A phenylalanine sits on an exposed beta strand in the middle of our site, with a helix to one side and a nonpolar patch to the other. It belongs to our target, an IrrE N-terminal-like domain-containing protein from Actinomycetota.

Here is the target: MSLPRGFKAHAEREAVRLRKEMGLQSSAPVDVAQLAEHLQMKVVGADKLVDIERLHELERIQAFAFSAATFEIAGRLFIVLNPVRSPGRLASDVAHEVAHRLLDHQLSEVREIEGIPFRTCKPDEEEQATAFGGTLLLPRPLLTAAAYQGWGPDEIAKRYNVTTEMARYRYNSTGVARQVKAKTG

And here is our starting minibinder, 64 residues long: MTLKEELDKLLDEFLKMLKEGTLSEKKLDEFMAKFYSIVDKFGIRFIHGFINFEDFIEEIKKQR

This is the structural model for those sequences.
């Protein structure tokens, strides 16, 4: 994991700040579409752009080929997601794109194909967006409150509509279970 | 034709390459160029996306 110094603390502060701006408690879950809208981004399904059967076929053949992308249309930002993925995965995909926006990740590598230049994100920026997005969905105040309720990762995933993988990673890596146990024991 | 019709056709070509195992880094670049050309025609600007794009290229390299 190659995250800059202070990255985790910064991500936690942003998750709390955004909740406050949206009128939510620091421990509250966030609706990813409302989070995106707060940041002037609109979430739409890729089935508005291509036939849904082709998206199903692509996901069946190569599950990693398409998750989400951000486009500008008439001056507005759109997060286009692959609607055939599970609800928890869709939340992660939106949070990932939101993270790119908040971290001011720009396409930084220039490639040229048949005379057309374009840029792609760096691999470490993708790692950062994933880590930041997970923190946006499951910040420490939310996880601490869940731990006091006696909820583990499976219950957190179910209640907050995120993947079990994300819930487990966030729950274990923050150490909230140990923290809560120490204070109640 | 319409944006949807052009994208559906492009995606069909991509799916064919995946099924036949003929997708390469060069073919992926050609696909992206066509994609950009299509969306540019309709006033759409790509900002960032395709989660795991680097992972997708790495997977293609492993198959070589």
């Amino acid at each position: 994991m190659s995250l800059p110094r202070g990255f985790k603390a910064h991500a936690e502060r942003e998750a709390v700040r955004l909740r406050k701006e949206m009128g939510l408690q620091s421990s509250a879950p966030v609706d990813v579409a409302q989070l995106a809208e707060h940041l002037q981004m609109k979430v739409v399904g890729a089935d508005k752009l291509v036939d849904i059967e082709r998206l199903h076929e692509l996901e069946r053949i190569q599950a990693f080929a398409f998750s989400a992308a951000t486009f500008e249309i008439a001056g507005r930002l759109f997060i286009v997601l692959n609607p055939v993925r599970s609800p928890g995965r869709l939340a992660s995909d939106v949070a990932h794109e939101v993270a790119h926006r908040l971290l001011d990740h720009q396409l930084s590598e220039v490639r040229e194909i048949e005379g057309i230049p374009f840029r792609t994100c760096k691999p470490d920026e993708e790692e950062q967006a994933t880590a930041f997005g997970g923190t946006l969905l499951l910040p420490r105040p939310l996880l601490t409150a869940a731990a006091y309720q006696g909820w583990g990762p499976d219950e957190i995933a179910k209640r907050y509509n995120v993947t079990t993988e994300m819930a487990r990673y966030r729950y274990n890596s923050t150490g909230v279970a140990r923290q809560v146990k120490a204070k109640t024991g | 034709m319409t944006l949807k019709e052009e994208l559906d056709k492009l995606l069909d070509e991509f799916l064919k390459m995946l099924k036949e195992g003929t997708l390469s880094e060069k073919k992926l670049d050609e696909f992206m160029a066509k994609f950009y050309s299509i969306v540019d025609k309709f006033g759409i600007r790509f900002i960032h996306g395709f989660i795991n794009f680097e992972d997708f290229i790495e997977e293609i390299k492993k198959q070589r």

The complexes are computer models, and every binding outcome is a prediction drawn from them, not a measurement.

That phenylalanine is the target's Phe71. The binder pairs a short strand with the backbone of the flanking Thr70 and Glu72, and lays its first helix along the target from Leu49 to Ile61.

## Candidate 1

When you put D8N into the binder, predicted affinity rises. This first-helix position gives up a salt bridge to target Arg54 and gains a hydrogen bond to target Asp51, which also forms a salt bridge with binder Lys4. Removing a negative charge beside an aspartate probably helps. This becomes our working design.

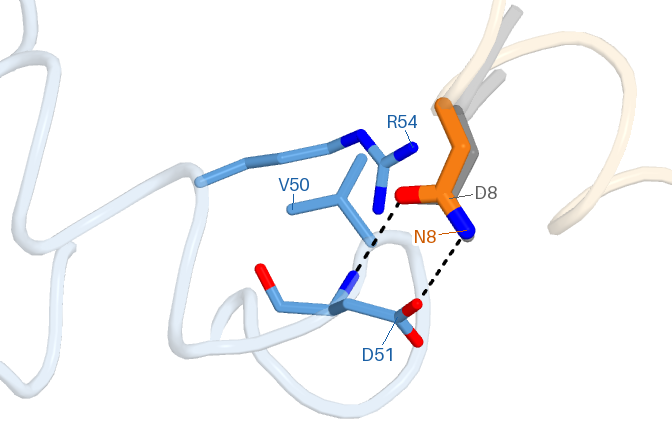
D8N, with the old side chain gray, the new one orange, and target Val50, Asp51 and Arg54 blue. Here and below, any dashes link polar atoms that lie close in one sampled model; the text counts only contacts that most of the models share.

## Candidate 2

The L18Q+R45H+F46W form is predicted to grip the target far less tightly. Binder Gln18 adds a hydrogen bond to target Gln62, but on the binder's strand, His45 loses the packing and salt bridge with target Glu72. Trp46 still meets target Phe71, though its bulk may fit poorly. We can't separate these effects, and we keep none of the three.

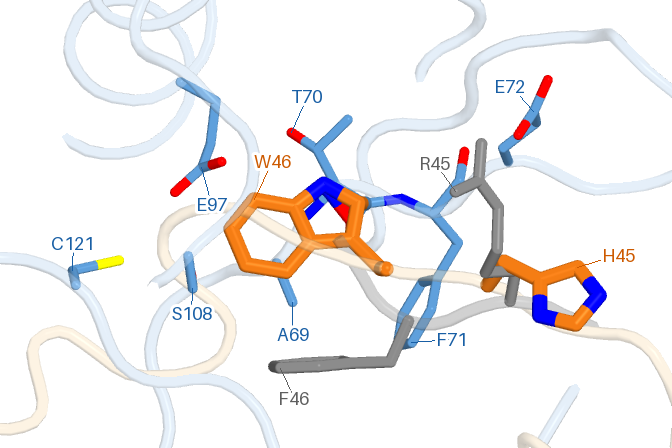
F46W+R45H beside target Thr70, Phe71 and Glu72.

## Candidate 3

Set D29Y+A33S+F50G against the working design, and its computed binding is superior. In the second helix, Tyr29 trades a salt bridge with target Arg111 for the nonpolar patch of Ile113, Ile116 and Phe118, a natural home for a ring. Binder Ser33 only grazes the target, while Gly50, in the loop, adds backbone bonding to target Ser67. Either gain could matter, and all three substitutions go forward.

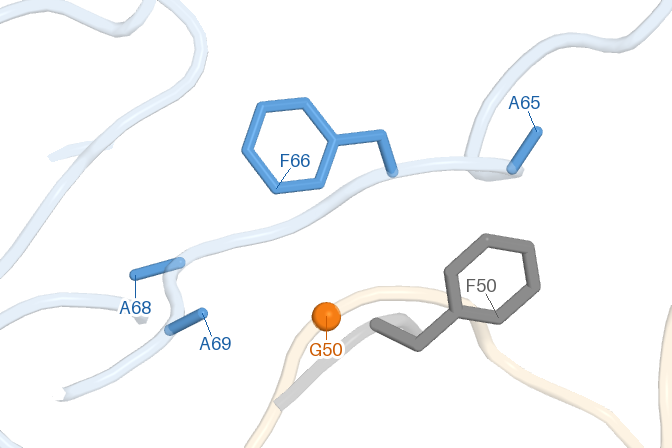
F50G near target Ala65, Phe66, Ala68 and Ala69.

## Candidate 4

The predicted effect of L15A+I47Y+I51L is severely detrimental. Alanine can't reach target Arg54, Glu57 and Leu58 as binder Leu15 does. On the strand, Tyr47 picks up target Leu77 but loses Phe71 and Glu72. These losses presumably outweigh Leu51's new contact with target Phe66, and we drop the set.

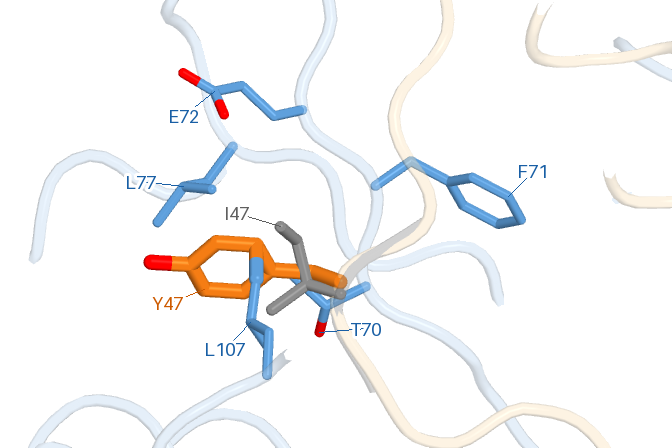
I47Y among target Thr70, Phe71, Glu72, Leu77 and Leu107.

## Candidate 5

H48T is roughly neutral for modelled binding. Threonine keeps the strand pairing and the contact with target His100, and adds hydrogen bonds to target Thr70 and Glu97. Meanwhile binder Gly50 lets go of target Ser67, perhaps cancelling the gain. We stay with histidine.

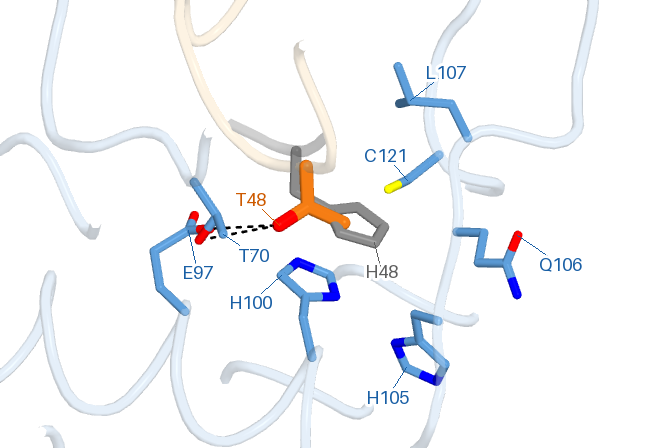
H48T facing target Thr70, Glu97, His100 and Cys121.

## Candidate 6

If we test F35N, we expect it to come out about level with the working design. This second-helix position loses its hold on target Phe71, while small contacts appear elsewhere, including binder Tyr36 against target Arg119. The binder's ring seems dispensable, though we leave it in place.

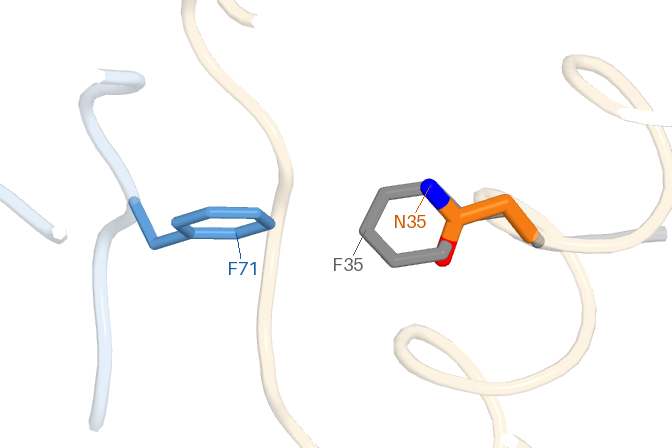
F35N opposite target Phe71.

## Candidate 7

Put D55I+E59F into the third helix, and predicted affinity goes up. Binder Ile55 settles against target Gln62 and Phe64, which aspartate hardly reaches. Phe59 merely brushes target Ile61 and Gln62, where glutamate rested on the latter. Added nonpolar packing is a plausible explanation, but neither substitution is tested alone. We adopt both.

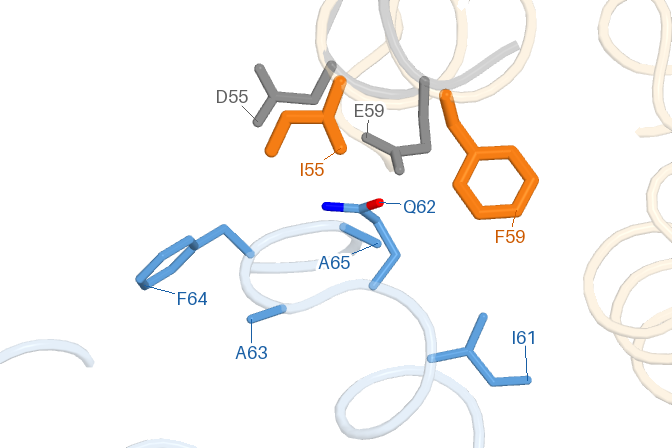
D55I+E59F alongside target Ile61, Gln62 and Phe64.

## Candidate 8

The L11A+L15V form holds the target less tightly in the model. Both first-helix side chains get shorter: position 11 loses target Val50, and position 15 loses target Arg54 and Leu58. Leucine's reach appears to matter here, so the leucines stay.

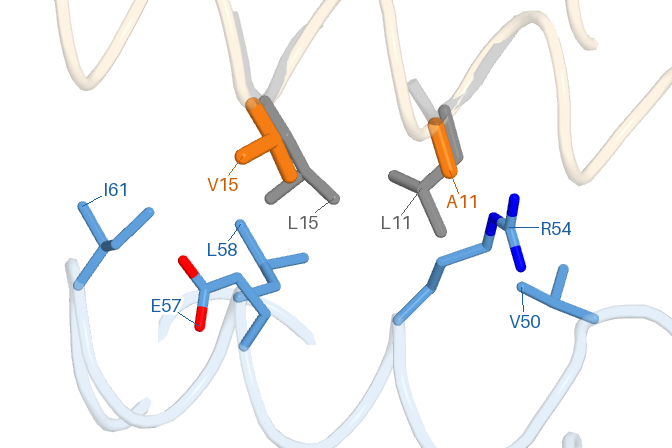
L11A+L15V against target Val50, Arg54, Glu57 and Leu58.

## Candidate 9

Compare N8R+G43W with the working design, and its predicted binding is far inferior. The model can't place this binder reliably, so we have no new contacts to read. Arginine might forfeit Asn8's hydrogen bonds to target Asp51 and repel target Arg54, or tryptophan might distort the binder's loop near target Glu72 and Ile73. We discard both.

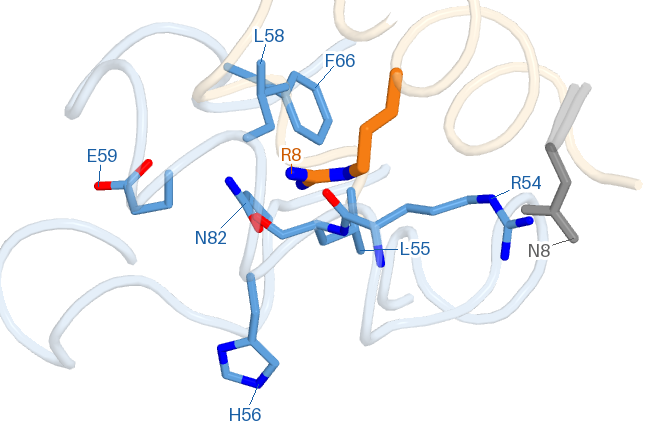
N8R laid onto the earlier design's pose, near target Arg54, Leu55 and Leu58.

## Candidate 10

The computed effect of Y29W+I44V+G50W is detrimental. Binder Trp29 exchanges target Ile116 for Thr120, and Val44 retains target Phe71 and Ile73. Trp50 leans on target Phe66 and Ala69 but loses glycine's backbone bond to Ala68, which may be the costly part. The working design stands.

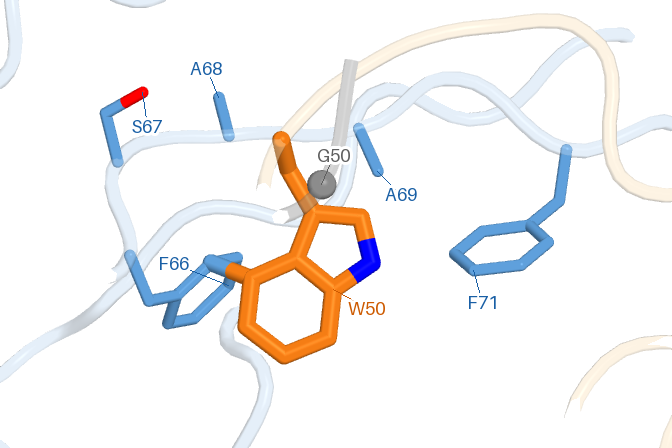
G50W beside target Phe66, Ala68 and Ala69.

## Candidate 11

R45K+I51F+F53V is favorable for predicted binding. In the binder's loop, Phe51 rests on target Phe66, which isoleucine only skims, and binder Phe56 gains target Leu58. Yet Lys45 keeps only its backbone bond to target Glu72, and Val53 loses target Phe118. Perhaps the new aromatic packing more than repays that, and the Glu72 salt bridge looks optional. We carry all three forward.

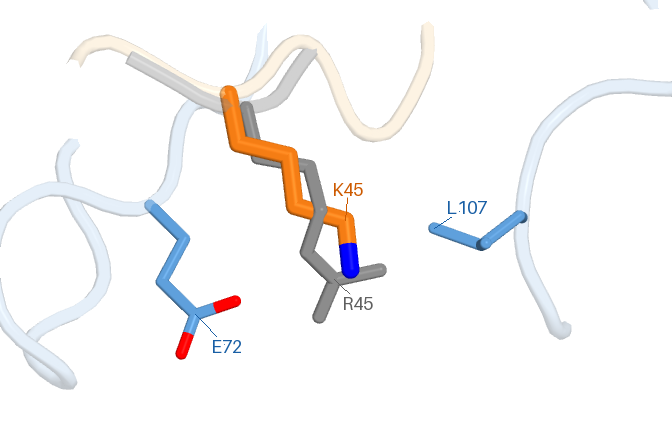
R45K with target Glu72 and Leu107.

## Candidate 12

Test N8S+I47M+H48N, and it is expected to fall behind the working design. Binder Ser8 loses both hydrogen bonds to target Asp51. Met47 loses target Leu107 and Ser108, and Asn48 still bonds to target Glu97 but packs less than histidine. The strand remains paired, which suggests that pairing alone isn't enough. We pass on these.

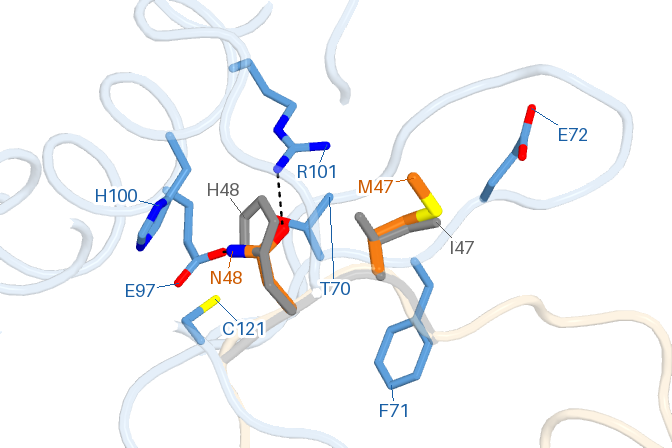
H48N+I47M along target Thr70, Phe71, Glu72, Glu97 and His100.

## Candidate 13

When you introduce G49Q, modelled affinity falls. Glycine, just past the binder's strand, makes only glancing contact. Glutamine reaches target Cys121, and binder His48 even gains hydrogen bonds, so the contacts don't explain the result. The loop may need glycine's flexibility, and we keep it.

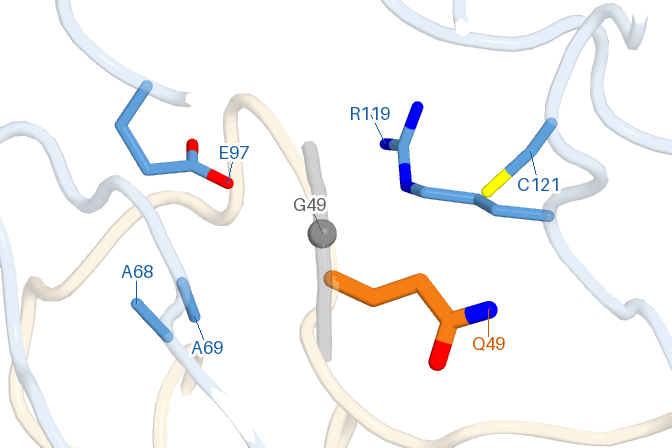
G49Q near target Ala68, Ala69, Glu97 and Cys121.

## Candidate 14

The F14L+F46W+G50K form has a much weaker predicted grip. Binder position 14 stays marginal, Trp46 retains target Phe71 and Arg119, and Lys50 keeps its backbone bond while adding a salt bridge to target Glu126. The small packing losses elsewhere hardly explain so large a drop. Both candidates containing F46W fare very badly, which casts suspicion without isolating it. Nothing goes forward.

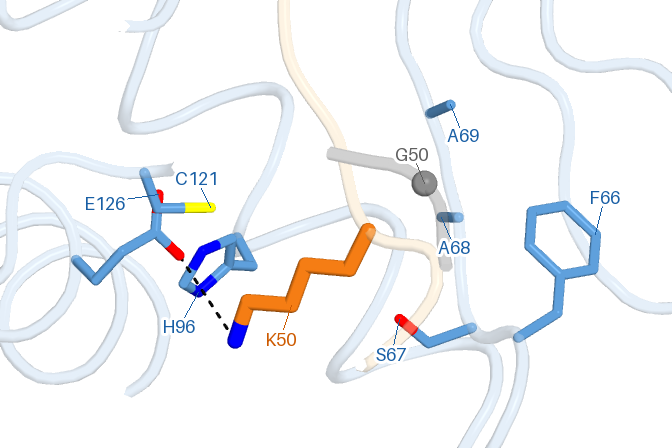
G50K with target Phe66, Ala68 and Glu126.

## Candidate 15

Set H48N+E54D against the working design, and computed binding is practically indistinguishable. Binder Asn48 keeps its backbone bond to target Thr70 and switches its other hydrogen bond from target Glu97 to His100. Position 54 has no lasting target contact either way. One polar partner seems to stand in for another, and we leave the design unchanged.

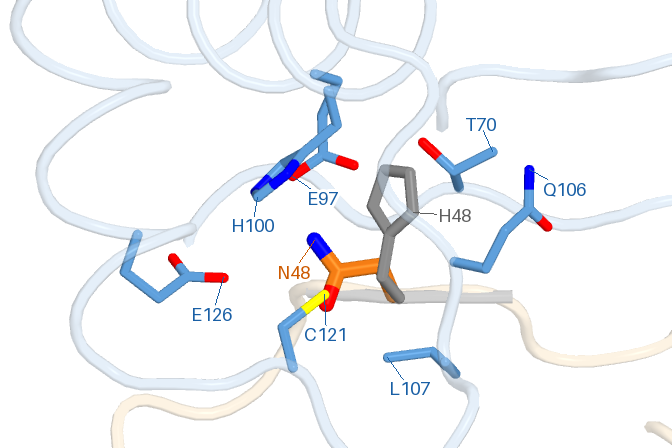
H48N facing target Thr70, Glu97 and His100.

## What this target wants

Our best design is candidate 11, which carries D8N+D29Y+A33S+R45K+F50G+I51F+F53V+D55I+E59F. It is predicted to bind far better than the start, with a confidently modelled interface.

Here is its sequence: MTLKEELNKLLDEFLKMLKEGTLSEKKLYEFMSKFYSIVDKFGIKFIHGGFNVEIFIEFIKKQR

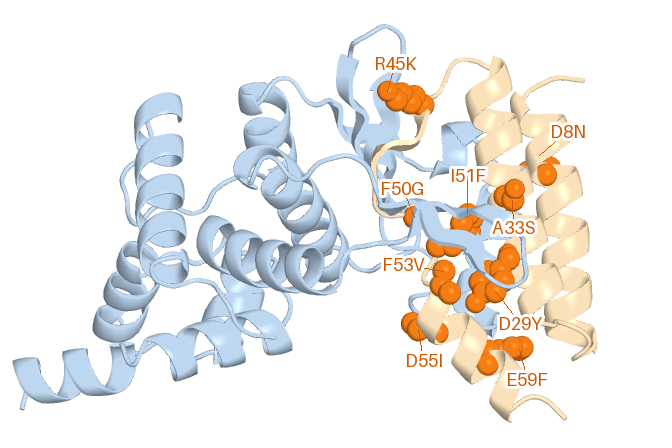
The final complex, with the target pale blue, the binder pale orange, and side chains that differ from the start as orange spheres.

The predictions favor a binder strand paired with target Thr70 and Glu72, with binder Phe46 and Ile47 covering target Phe71. Binder position 48 tolerates histidine, threonine or asparagine. Along the first helix, they favor a neutral amide at 8 beside target Asp51, and full-length leucines at 11 and 15.

Around that core, the evidence comes from grouped substitutions. It points to tyrosine at 29 on the target's nonpolar patch, phenylalanine at 51 against target Phe66, and nonpolar side chains at 55 and 59.

What should you avoid? The predictions argue against shortening those leucines or enlarging the binder's glycines at 49 and 50. And be wary of arginine at 8, tyrosine at 47, and tryptophan at 43 or 46: none is tested alone, but each accompanies a large predicted loss.